# Mutating a nanobody against ribosomal protein bS6

The target is small ribosomal subunit protein bS6, from the Terrabacteria group.

Target sequence: MRQYELMCILNPDLEESRIDEIVNRFQEIVRNNGGEVQGVDKWGKKRLAYPIKRFHDGYYVVMNFTGNNELLKELDRIAKITEENLRHIIVRRD

Starting nanobody (both chains numbered sequentially): EVQLVESGGGLVQPGGSLRLSCAASGFTVGGFNMAWFRQAPGKEREGVSGIILEGIYTYYADSVKGRFTISSDNAKNTVYLQMNSLRPEDTAVYYCARFEEGGIIDYSGDANAYWGKGTLVTVSS

Modelled complex:
């Protein structure tokens, strides 16, 4: 198990409750695939230097977690098919 | 056609500095997740640093944190890696990579990433 960070940029027009649902889904993927969520930071809405899908703002969320390669592939896969997720990246922290 | 061209590699003594450049064509660097990877002889390719949205989010591997700085210049469509306080362990071929709207820095096998040809950095006395 290694330490990782997911940064994602969500649709800025989402209600807080929908943001929470999406973030909880990502956390469940981590837990259901043998990982542990170490923290979630909602950085909030920020102006984008480059528009994404015509959005000039984005809602930033950072999640720190432990996992392995198979967990990373599944989290990346689900994030890619989540329509409200405009951009993300998973990076190794340790 | 998407192209990434790395430059700026070379031979440098321990403690020295180099600045790598990744010139991009066929897309705008600000629109994608950009990263530097490296591969030492006999080792797997590993993530070094990444940048999203002109530096709103940057990341560094622990082994380079405090010594390396990633940046971008949208006007020149180029991503940079400033490498200071270089060590022999930093010797590797350095690759620039473009990821789609997602990706995994630690995983060099991402089929959706575009890679440059690399630039060799040798840190030796």
């Amino acid at each position: 198990m290694r330490q990782y960070e997911l940064m994602c940029i969500l649709n800025p027009d989402l209600e807080e409750s929908r943001i929470d649902e999406i973030v909880n889904r990502f956390q469940e993927i981590v837990r259901n695939n043998g990982g542990e969520v170490q923290g979630v930071d909602k950085w909030g809405k920020k102006r984008l230097a480059y528009p994404i899908k015509r959005f000039h703002d984005g809602y930033y969320v950072v999640m720190n977690f432990t996992g392995n390669n198979e967990l990373l592939k599944e989290l990346d896969r689900i994030a890619k098919i989540t329509e409200e997720n405009l951009r993300h990246i998973i990076v190794r922290r340790d | 056609e998407v192209q990434l061209v790395e430059s700026g590699g070379g031979l440098v003594q321990p403690g020295g500095s180099l600045r790598l450049s990744c010139a991009a064509s066929g897309f705008t660097v600000g629109g994608f997740n950009m990263a530097w990877f490296r591969q030492a002889p006999g080792k797997e390719r590993e993530g070094v640093s990444g940048i999203i949205l002109e530096g709103i989010y940057t990341y560094y591997a622990d082994s380079v944190k405090g010594r390396f700085t990633i940046s971008s210049d949208n006007a020149k469509n180029t991503v940079y890696l400033q490498m200071n306080s270089l060590r022999p362990e930093d010797t590797a071929v350095y690759y620039c990579a473009r990821f789609e709207e997602g990706g995994i820095i630690d995983y060099s096998g991402d089929a959706n990433a575009y890679w440059g040809k690399g630039t060799l950095v040798t840190v030796s006395s």

All structures and binding outcomes here are computed; none comes from an experiment.

## Trial 1: E101G and G102L

How does the parent, meaning the best design so far, respond to E101G and G102L in CDR3?

Result: It ranks worse. In the parent, E101 makes a backbone hydrogen bond with target H88, while G102 grazes target D76 and H88. The mutant has no reliable predicted pose, so contacts cannot explain the drop. The starting design remains the parent.

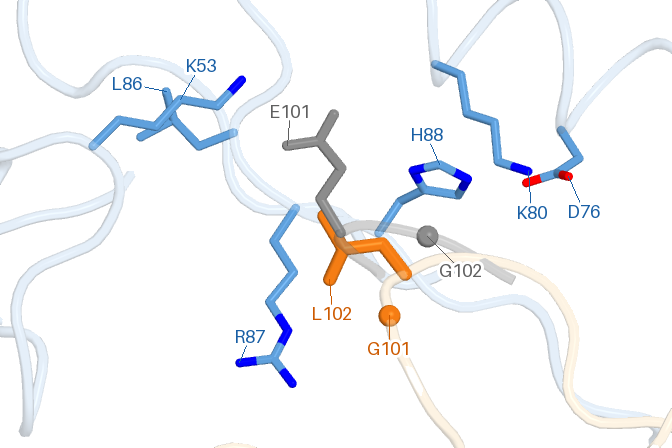
E101G and G102L near target D76, R87 and H88, with old side chains gray, new ones orange and target residues blue. In every panel, a dashed line is a polar contact in that particular model; the description keeps to bonds found in a majority of the models.

## Trial 2: Y57N and I104M

What happens with Y57N in CDR2 and I104M in CDR3?

Result: Computed binding goes down, and both are dropped. Y57 hydrogen-bonds to target E5 and lies against M7, W43 and I89; the smaller asparagine retains only M7 and W43. Methionine keeps isoleucine's contacts with target L72, D76 and I90 and adds K73. The lost ring may be the cost, though neither mutation is tested alone.

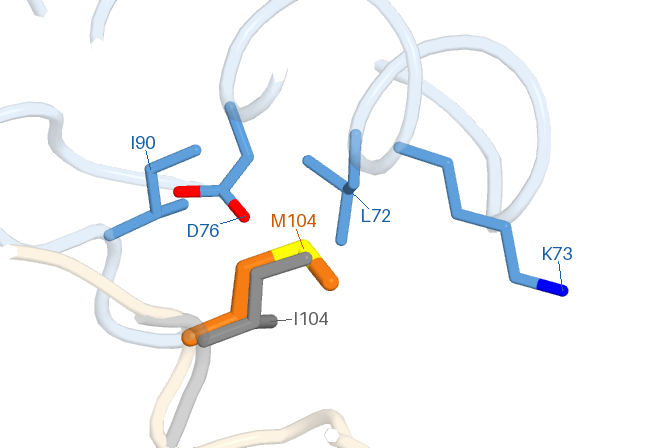
I104M beside target L72, K73, D76 and I90.

## Trial 3: T28E and Y59T

Do T28E in CDR1 and Y59T in CDR2 make a difference?

Result: The ranking is about the same. Glutamate hydrogen-bonds to target Y50, where T28 simply rested against it. At position 59, threonine touches target V91 as tyrosine did, suggesting that this contact needs no ring. The parent stays.

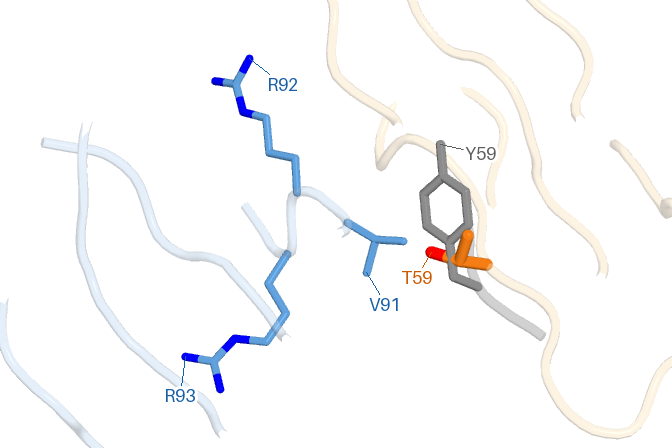
Y59T with target V91, R92 and R93.

## Trial 4: G31I, Y107F and N112D

How does G31I in CDR1 fare alongside Y107F and N112D in CDR3?

Result: By the model, this design is more likely to bind. I31 keeps glycine's backbone hydrogen bond to target R87 and adds packing against Y50. Residue 107, lacking its hydroxyl, moves from target K73 to the hydrophobic V91. N112 grazed target K80, while D112 has no stable contact.

Elsewhere, binder L53 settles against target M7 and I89, and binder N33 loses its contacts. Added hydrophobic packing may help, but no single mutation can be credited. All three carry forward.

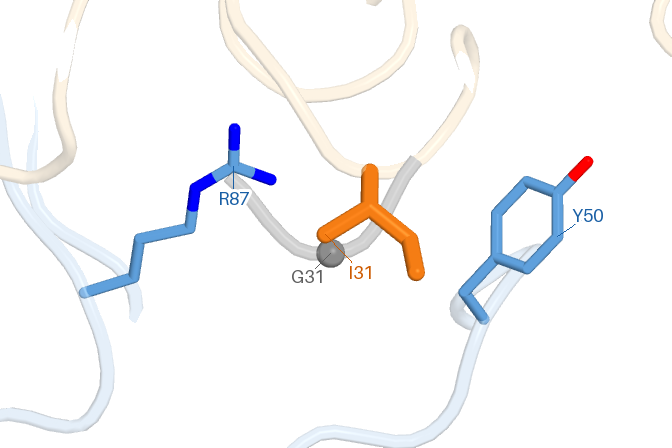
G31I next to target Y50 and R87.

## Trial 5: Y59S

What does Y59S do on its own in CDR2?

Result: The design ranks far worse and is discarded. Y59 has no stable target contact in this parent, and serine actually gains one with target V91. However, the pose shifts, and binder L53 leaves target M7 and I89. Threonine was tolerated here in an earlier parent, so the local contacts offer no simple explanation.

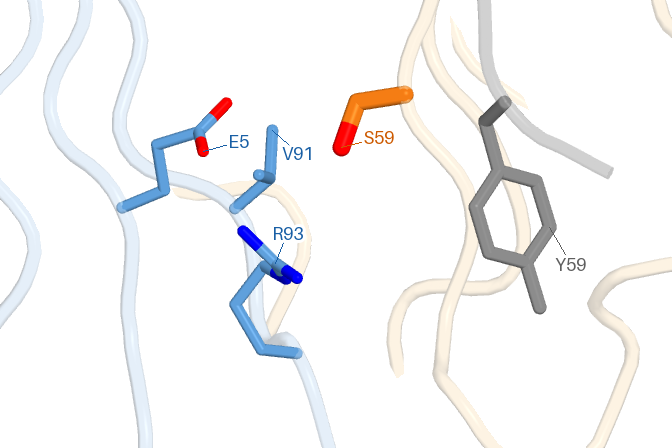
Y59S near target E5, V91 and R93.

## Trial 6: I56F and D106E

What comes of enlarging two side chains, with I56F in CDR2 and D106E in CDR3?

Result: Computed binding falls, so neither is kept. Phenylalanine stays on target Y60 but trades W43 for K46. Glutamate preserves aspartate's salt bridge to target R92 and adds a hydrogen bond to Y4. Meanwhile, binder G102 and I105 lose backbone bonds to target H88 and R92, although binder E101 gains one to H88. The larger residues may unsettle CDR3's pairing with that strand.

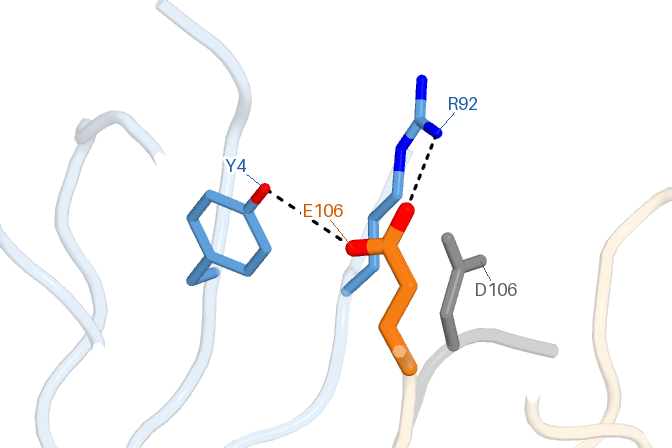
D106E with target Y4 and R92.

## Trial 7: G30Y

How does G30Y, which puts an aromatic ring into CDR1, affect the design?

Result: It ranks lower, and the parent stands. Tyrosine packs against target Y50, which glycine only brushed. But backbone hydrogen bonds to the target are lost, from binder E54 to A49 and from binder G102 to H88, as new interactions form with target R87. The ring may win its contact at the expense of the fit elsewhere.

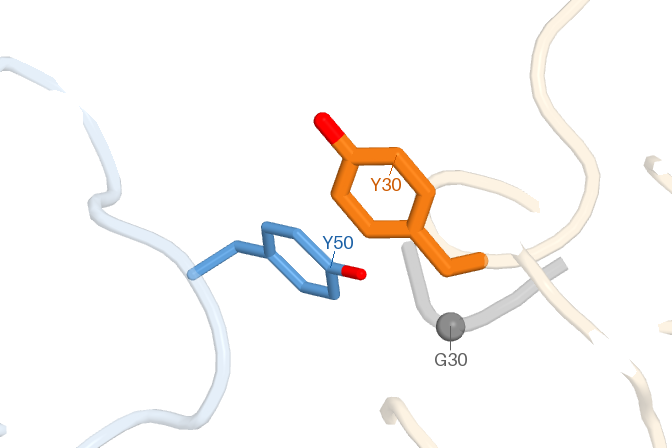
G30Y beside target Y50.

## Trial 8: G30Y and I56G

What if G30Y is paired with I56G in CDR2?

Result: The model again finds the mutant less likely to bind than the parent. Y30 meets target Y50 as before, while glycine gives up I56's contacts with target W43 and Y60. Binder L53 also leaves target M7 and I89. Since G30Y ranks lower alone, the share due to I56G is unclear. Both are dropped.

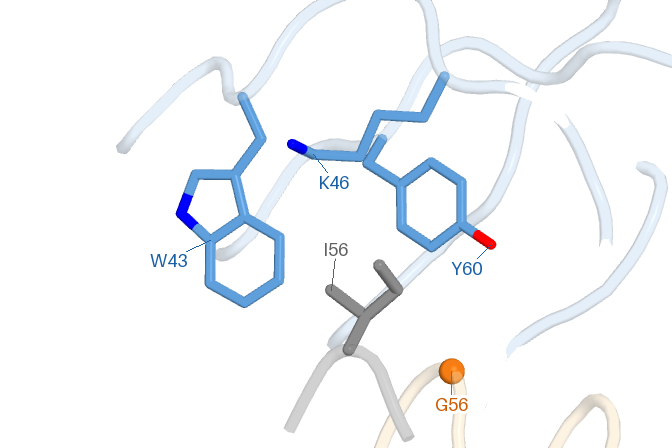
I56G near target W43, K46 and Y60.

## Trial 9: Y57D and I104L

Where do Y57D in CDR2 and I104L in CDR3 take the design?

Result: Computed binding drops sharply, and the parent is retained. Aspartate still touches target M7 and replaces tyrosine's hydrogen bond to R93 with a salt bridge, but it also brings negative charge close to target E5. Leucine keeps isoleucine's contacts with target L72 and I90 and adds Y4. Charge repulsion and the missing ring are plausible causes, though I104L may contribute.

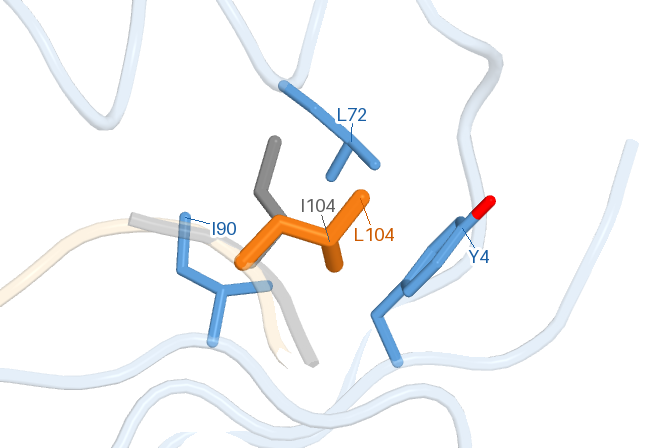
I104L among target Y4, L72 and I90.

## Trial 10: T28V and E101S

What is the effect of T28V in CDR1 together with E101S in CDR3?

Result: The pair ranks worse and is set aside. Valine rests on target Y50 much as threonine does. Serine sits against target R87, which E101 only skimmed, but has no negative charge to complement it. Binder G102 and G103 also lose backbone hydrogen bonds to target H88 and D76, hinting at a less well seated loop.

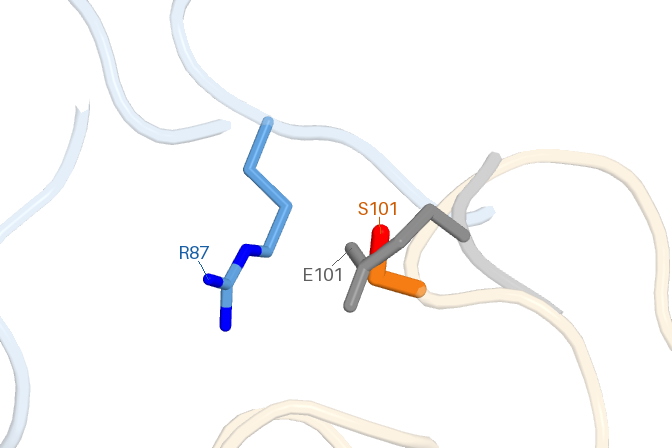
E101S next to target R87.

## Trial 11: E54G

What happens when E54G removes a side chain from CDR2?

Result: Computed binding goes up, and G54 joins the parent. Glutamate lay against target A49 and hydrogen-bonded to its backbone; glycine hardly reaches it. In exchange, binder I52 gains contact with target I89, and binder Y57 recovers its hydrogen bond to target E5. A flexible glycine may let CDR2 settle better onto the target's strands.

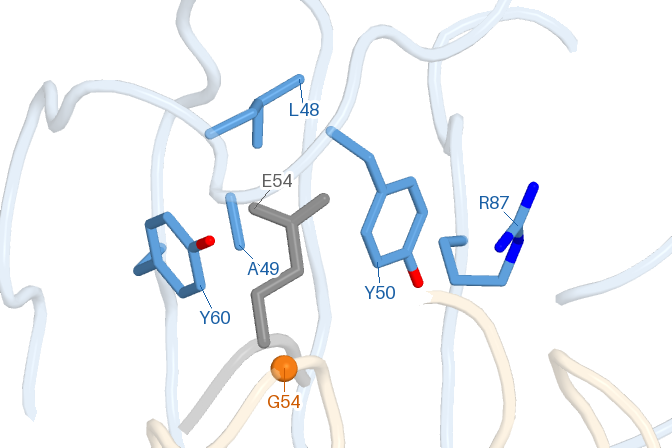
E54G near target A49, Y50, Y60 and R87.

## Trial 12: G30I and G102D

How does the design take to replacing two glycines, with G30I in CDR1 and G102D in CDR3?

Result: It ranks higher, and both carry forward. Each glycine made only glancing contact. I30 now packs against target A49 and Y50, while D102 lies against target R87 and H88 and hydrogen-bonds to the H88 backbone. An acid should suit the neighbourhood of an arginine, but the two mutations' effects are not separated.

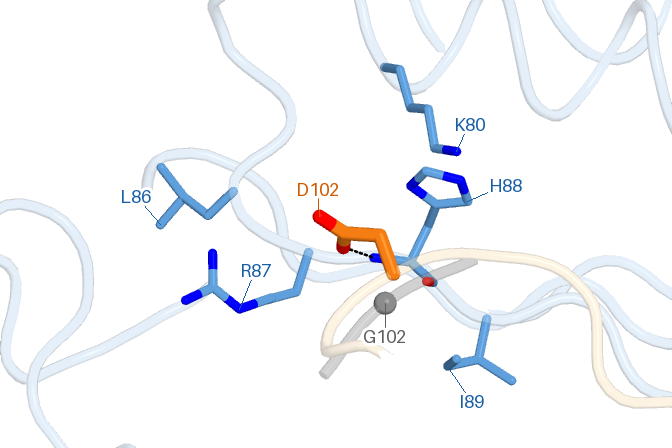
G102D beside target R87, H88 and I89.

## Trial 13: L53P, G103A and F107A

What follows from L53P in CDR2 with G103A and F107A in CDR3?

Result: This mutant is less likely to bind, by the model, and is not kept. Proline abandons L53's contacts with target M7 and I89 and only brushes R87. A107 loses phenylalanine's contact with target V91. A103 preserves glycine's backbone bonds with target H88 and I90, so lost hydrophobic packing seems the likelier cause.

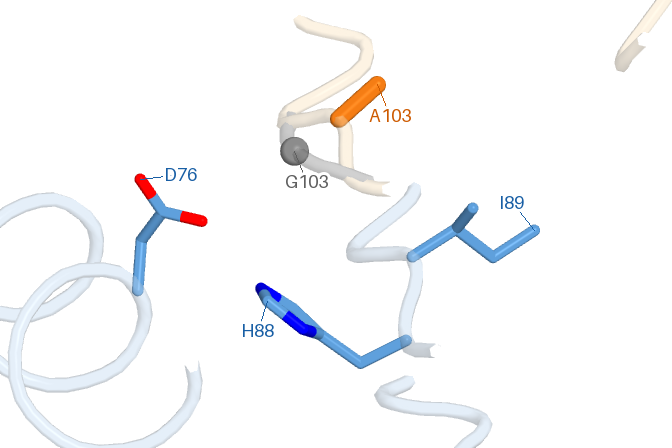
G103A near target D76, H88 and I89.

## Trial 14: L53F and G103P

How do L53F and G103P compare with the parent at two of those same positions?

Result: They rank far worse, and both are dropped. Phenylalanine extends leucine's reach from target M7 and I89 to I9, R87 and H88. Proline touches target K80 and H88 and keeps the backbone bond with I90, but loses the one with H88, consistent with its lack of an amide hydrogen. Binder D102 also ends up near the like-charged target D76. Either crowding or disrupted backbone pairing could be responsible.

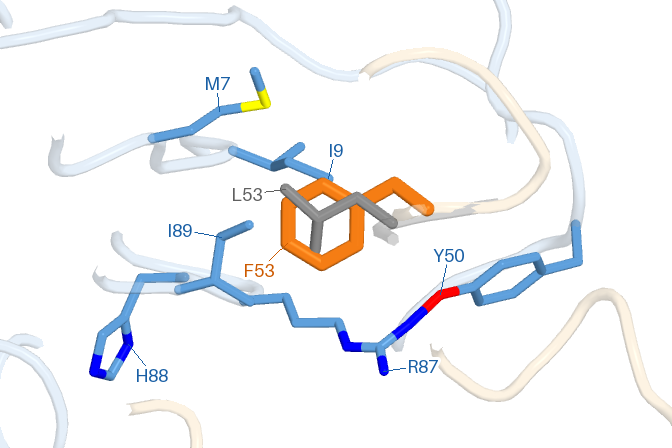
L53F among target M7, I9, R87, H88 and I89.

## Trial 15: I105S

What does the small, polar substitution I105S do in CDR3?

Result: Computed binding falls steeply, so isoleucine stays. Serine still touches target I89 and keeps the backbone bond with I90, even adding one with R92. Yet binder L53 loses target I89, and binder F107 loses target V91. Isoleucine's bulk probably holds together a hydrophobic cluster that serine cannot support.

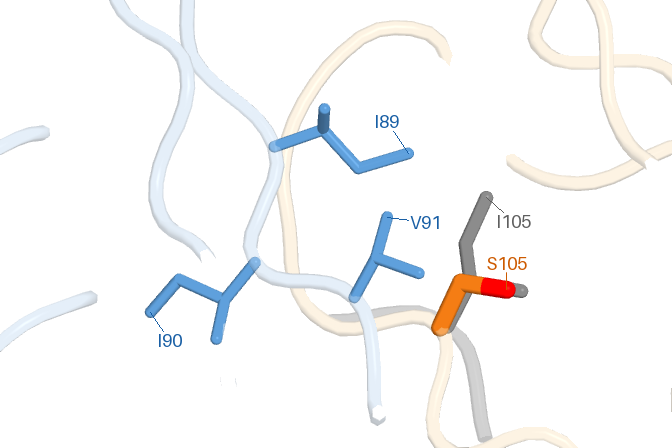
I105S with target I89, I90 and V91.

## Trial 16: F32Y and I52L

Do two conservative mutations, F32Y in CDR1 and I52L in CDR2, change anything?

Result: The design ranks better and becomes the parent. Residue 32 has no stable target contact in either form, and leucine sits on target I89 just as isoleucine did. Binder Y57 gains contact with that I89 as binder N33 loses it. These small changes do not clearly explain the improvement.

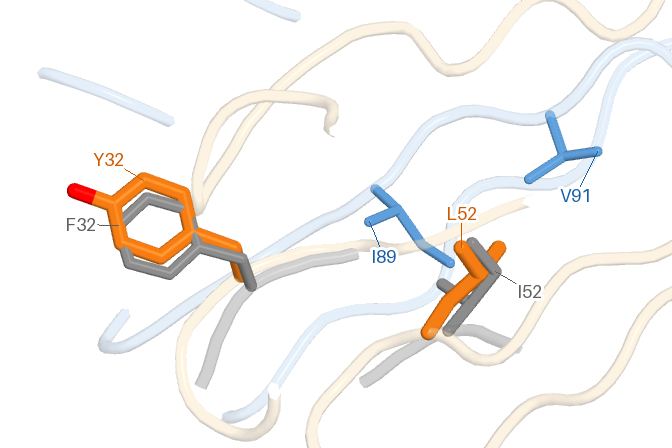
I52L and F32Y, with target I89 and V91.

## Trial 17: L53Y

How does L53Y fare by itself in CDR2?

Result: By the model, it is much less likely to bind, and leucine stays. Tyrosine keeps leucine's contacts with target M7, H88 and I89, adds I9 and R87, and hydrogen-bonds to the backbone of H88 and I89. But binder I30, Y57 and E101 lose packing against target Y50, I89 and R87, respectively. The ring seems too large for this site, displacing its neighbours.

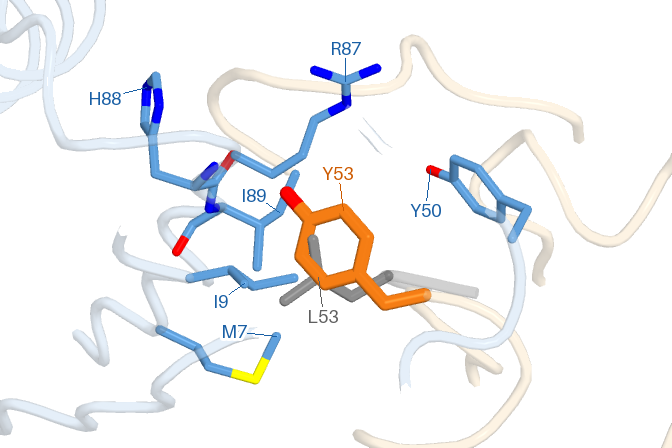
L53Y among target M7, I9, R87, H88 and I89.

## Trial 18: I31S, L53G and D112N

What about I31S in CDR1, L53G in CDR2 and D112N in CDR3?

Result: The trio ranks far lower, leaving the parent in place. Serine stays against target Y50, though the backbone bond at position 31 switches from Y50 to R87. Glycine only skims target M7 and R87, forfeiting leucine's packing. Residue 112 has no stable contact either way. The space left at position 53 is a likely cause, though it is not isolated.

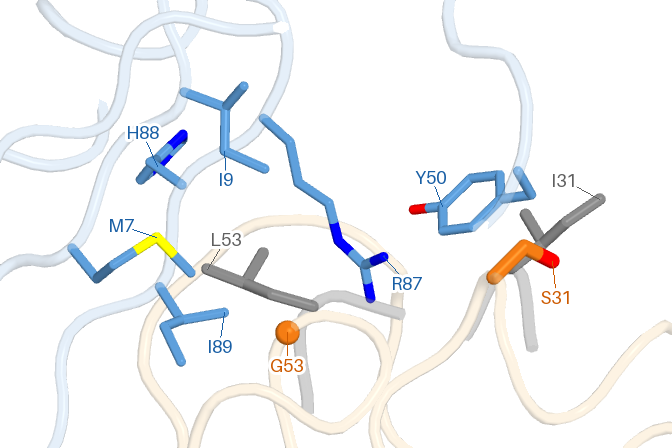
L53G and I31S near target M7, Y50, R87 and I89.

## Trial 19: I30G, I31G and D112N

What happens when I30G, I31G and D112N restore three starting residues?

Result: Computed binding is about unchanged, and the parent is kept. The isoleucines covered target A49 and Y50, whereas the glycines only graze Y50 and R87. Residue 112 still makes no lasting contact. Binder T28 takes up packing on target Y50, which may compensate. The two isoleucines therefore look dispensable in this parent.

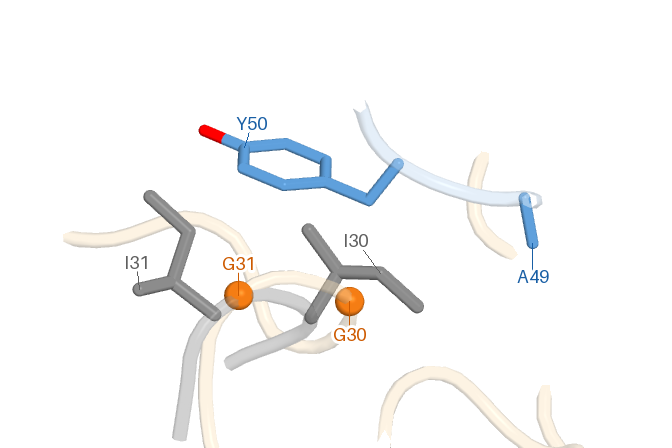
I30G and I31G beside target A49 and Y50.

## What bS6 wants from a binder

The best design comes from trial 16 and carries G30I, G31I, F32Y, I52L, E54G, G102D, Y107F and N112D. It ranks far better than the start, with a confidently predicted interface.

Final sequence: EVQLVESGGGLVQPGGSLRLSCAASGFTVIIYNMAWFRQAPGKEREGVSGILLGGIYTYYADSVKGRFTISSDNAKNTVYLQMNSLRPEDTAVYYCARFEEDGIIDFSGDADAYWGKGTLVTVSS

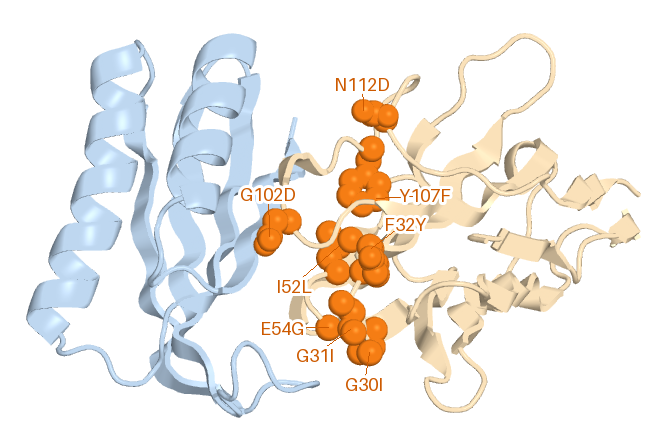
The final complex, with the target pale blue, the binder pale orange and side chains that differ from the start shown as orange spheres.

The predictions favor hydrophobic cover for target M7, I89 and V91, supplied by binder L52, L53, Y57, I105 and F107. Leucine suits position 53, where every smaller or aromatic replacement belongs to a lower-ranked design. Position 105 appears to need hydrophobic bulk, and tyrosine at 57 combines packing with a hydrogen bond to target E5. Glycine at 54 is preferred over glutamate.

They also favor a CDR3 that pairs with the target's strand, through backbone bonds from binder G103 and I105 to target H88 and I90. Around this pairing, binder I104 covers target L72 and I90, and the acidic binder E101 and D102 meet target R87. The isoleucines at 30 and 31 matter less.

The model argues against serine at 59 or 105, tyrosine at 30 or 53 and, less certainly, proline at 103 or an acid near target E5. Extra contacts at one residue often come with a lower ranking when the surrounding fit is disturbed.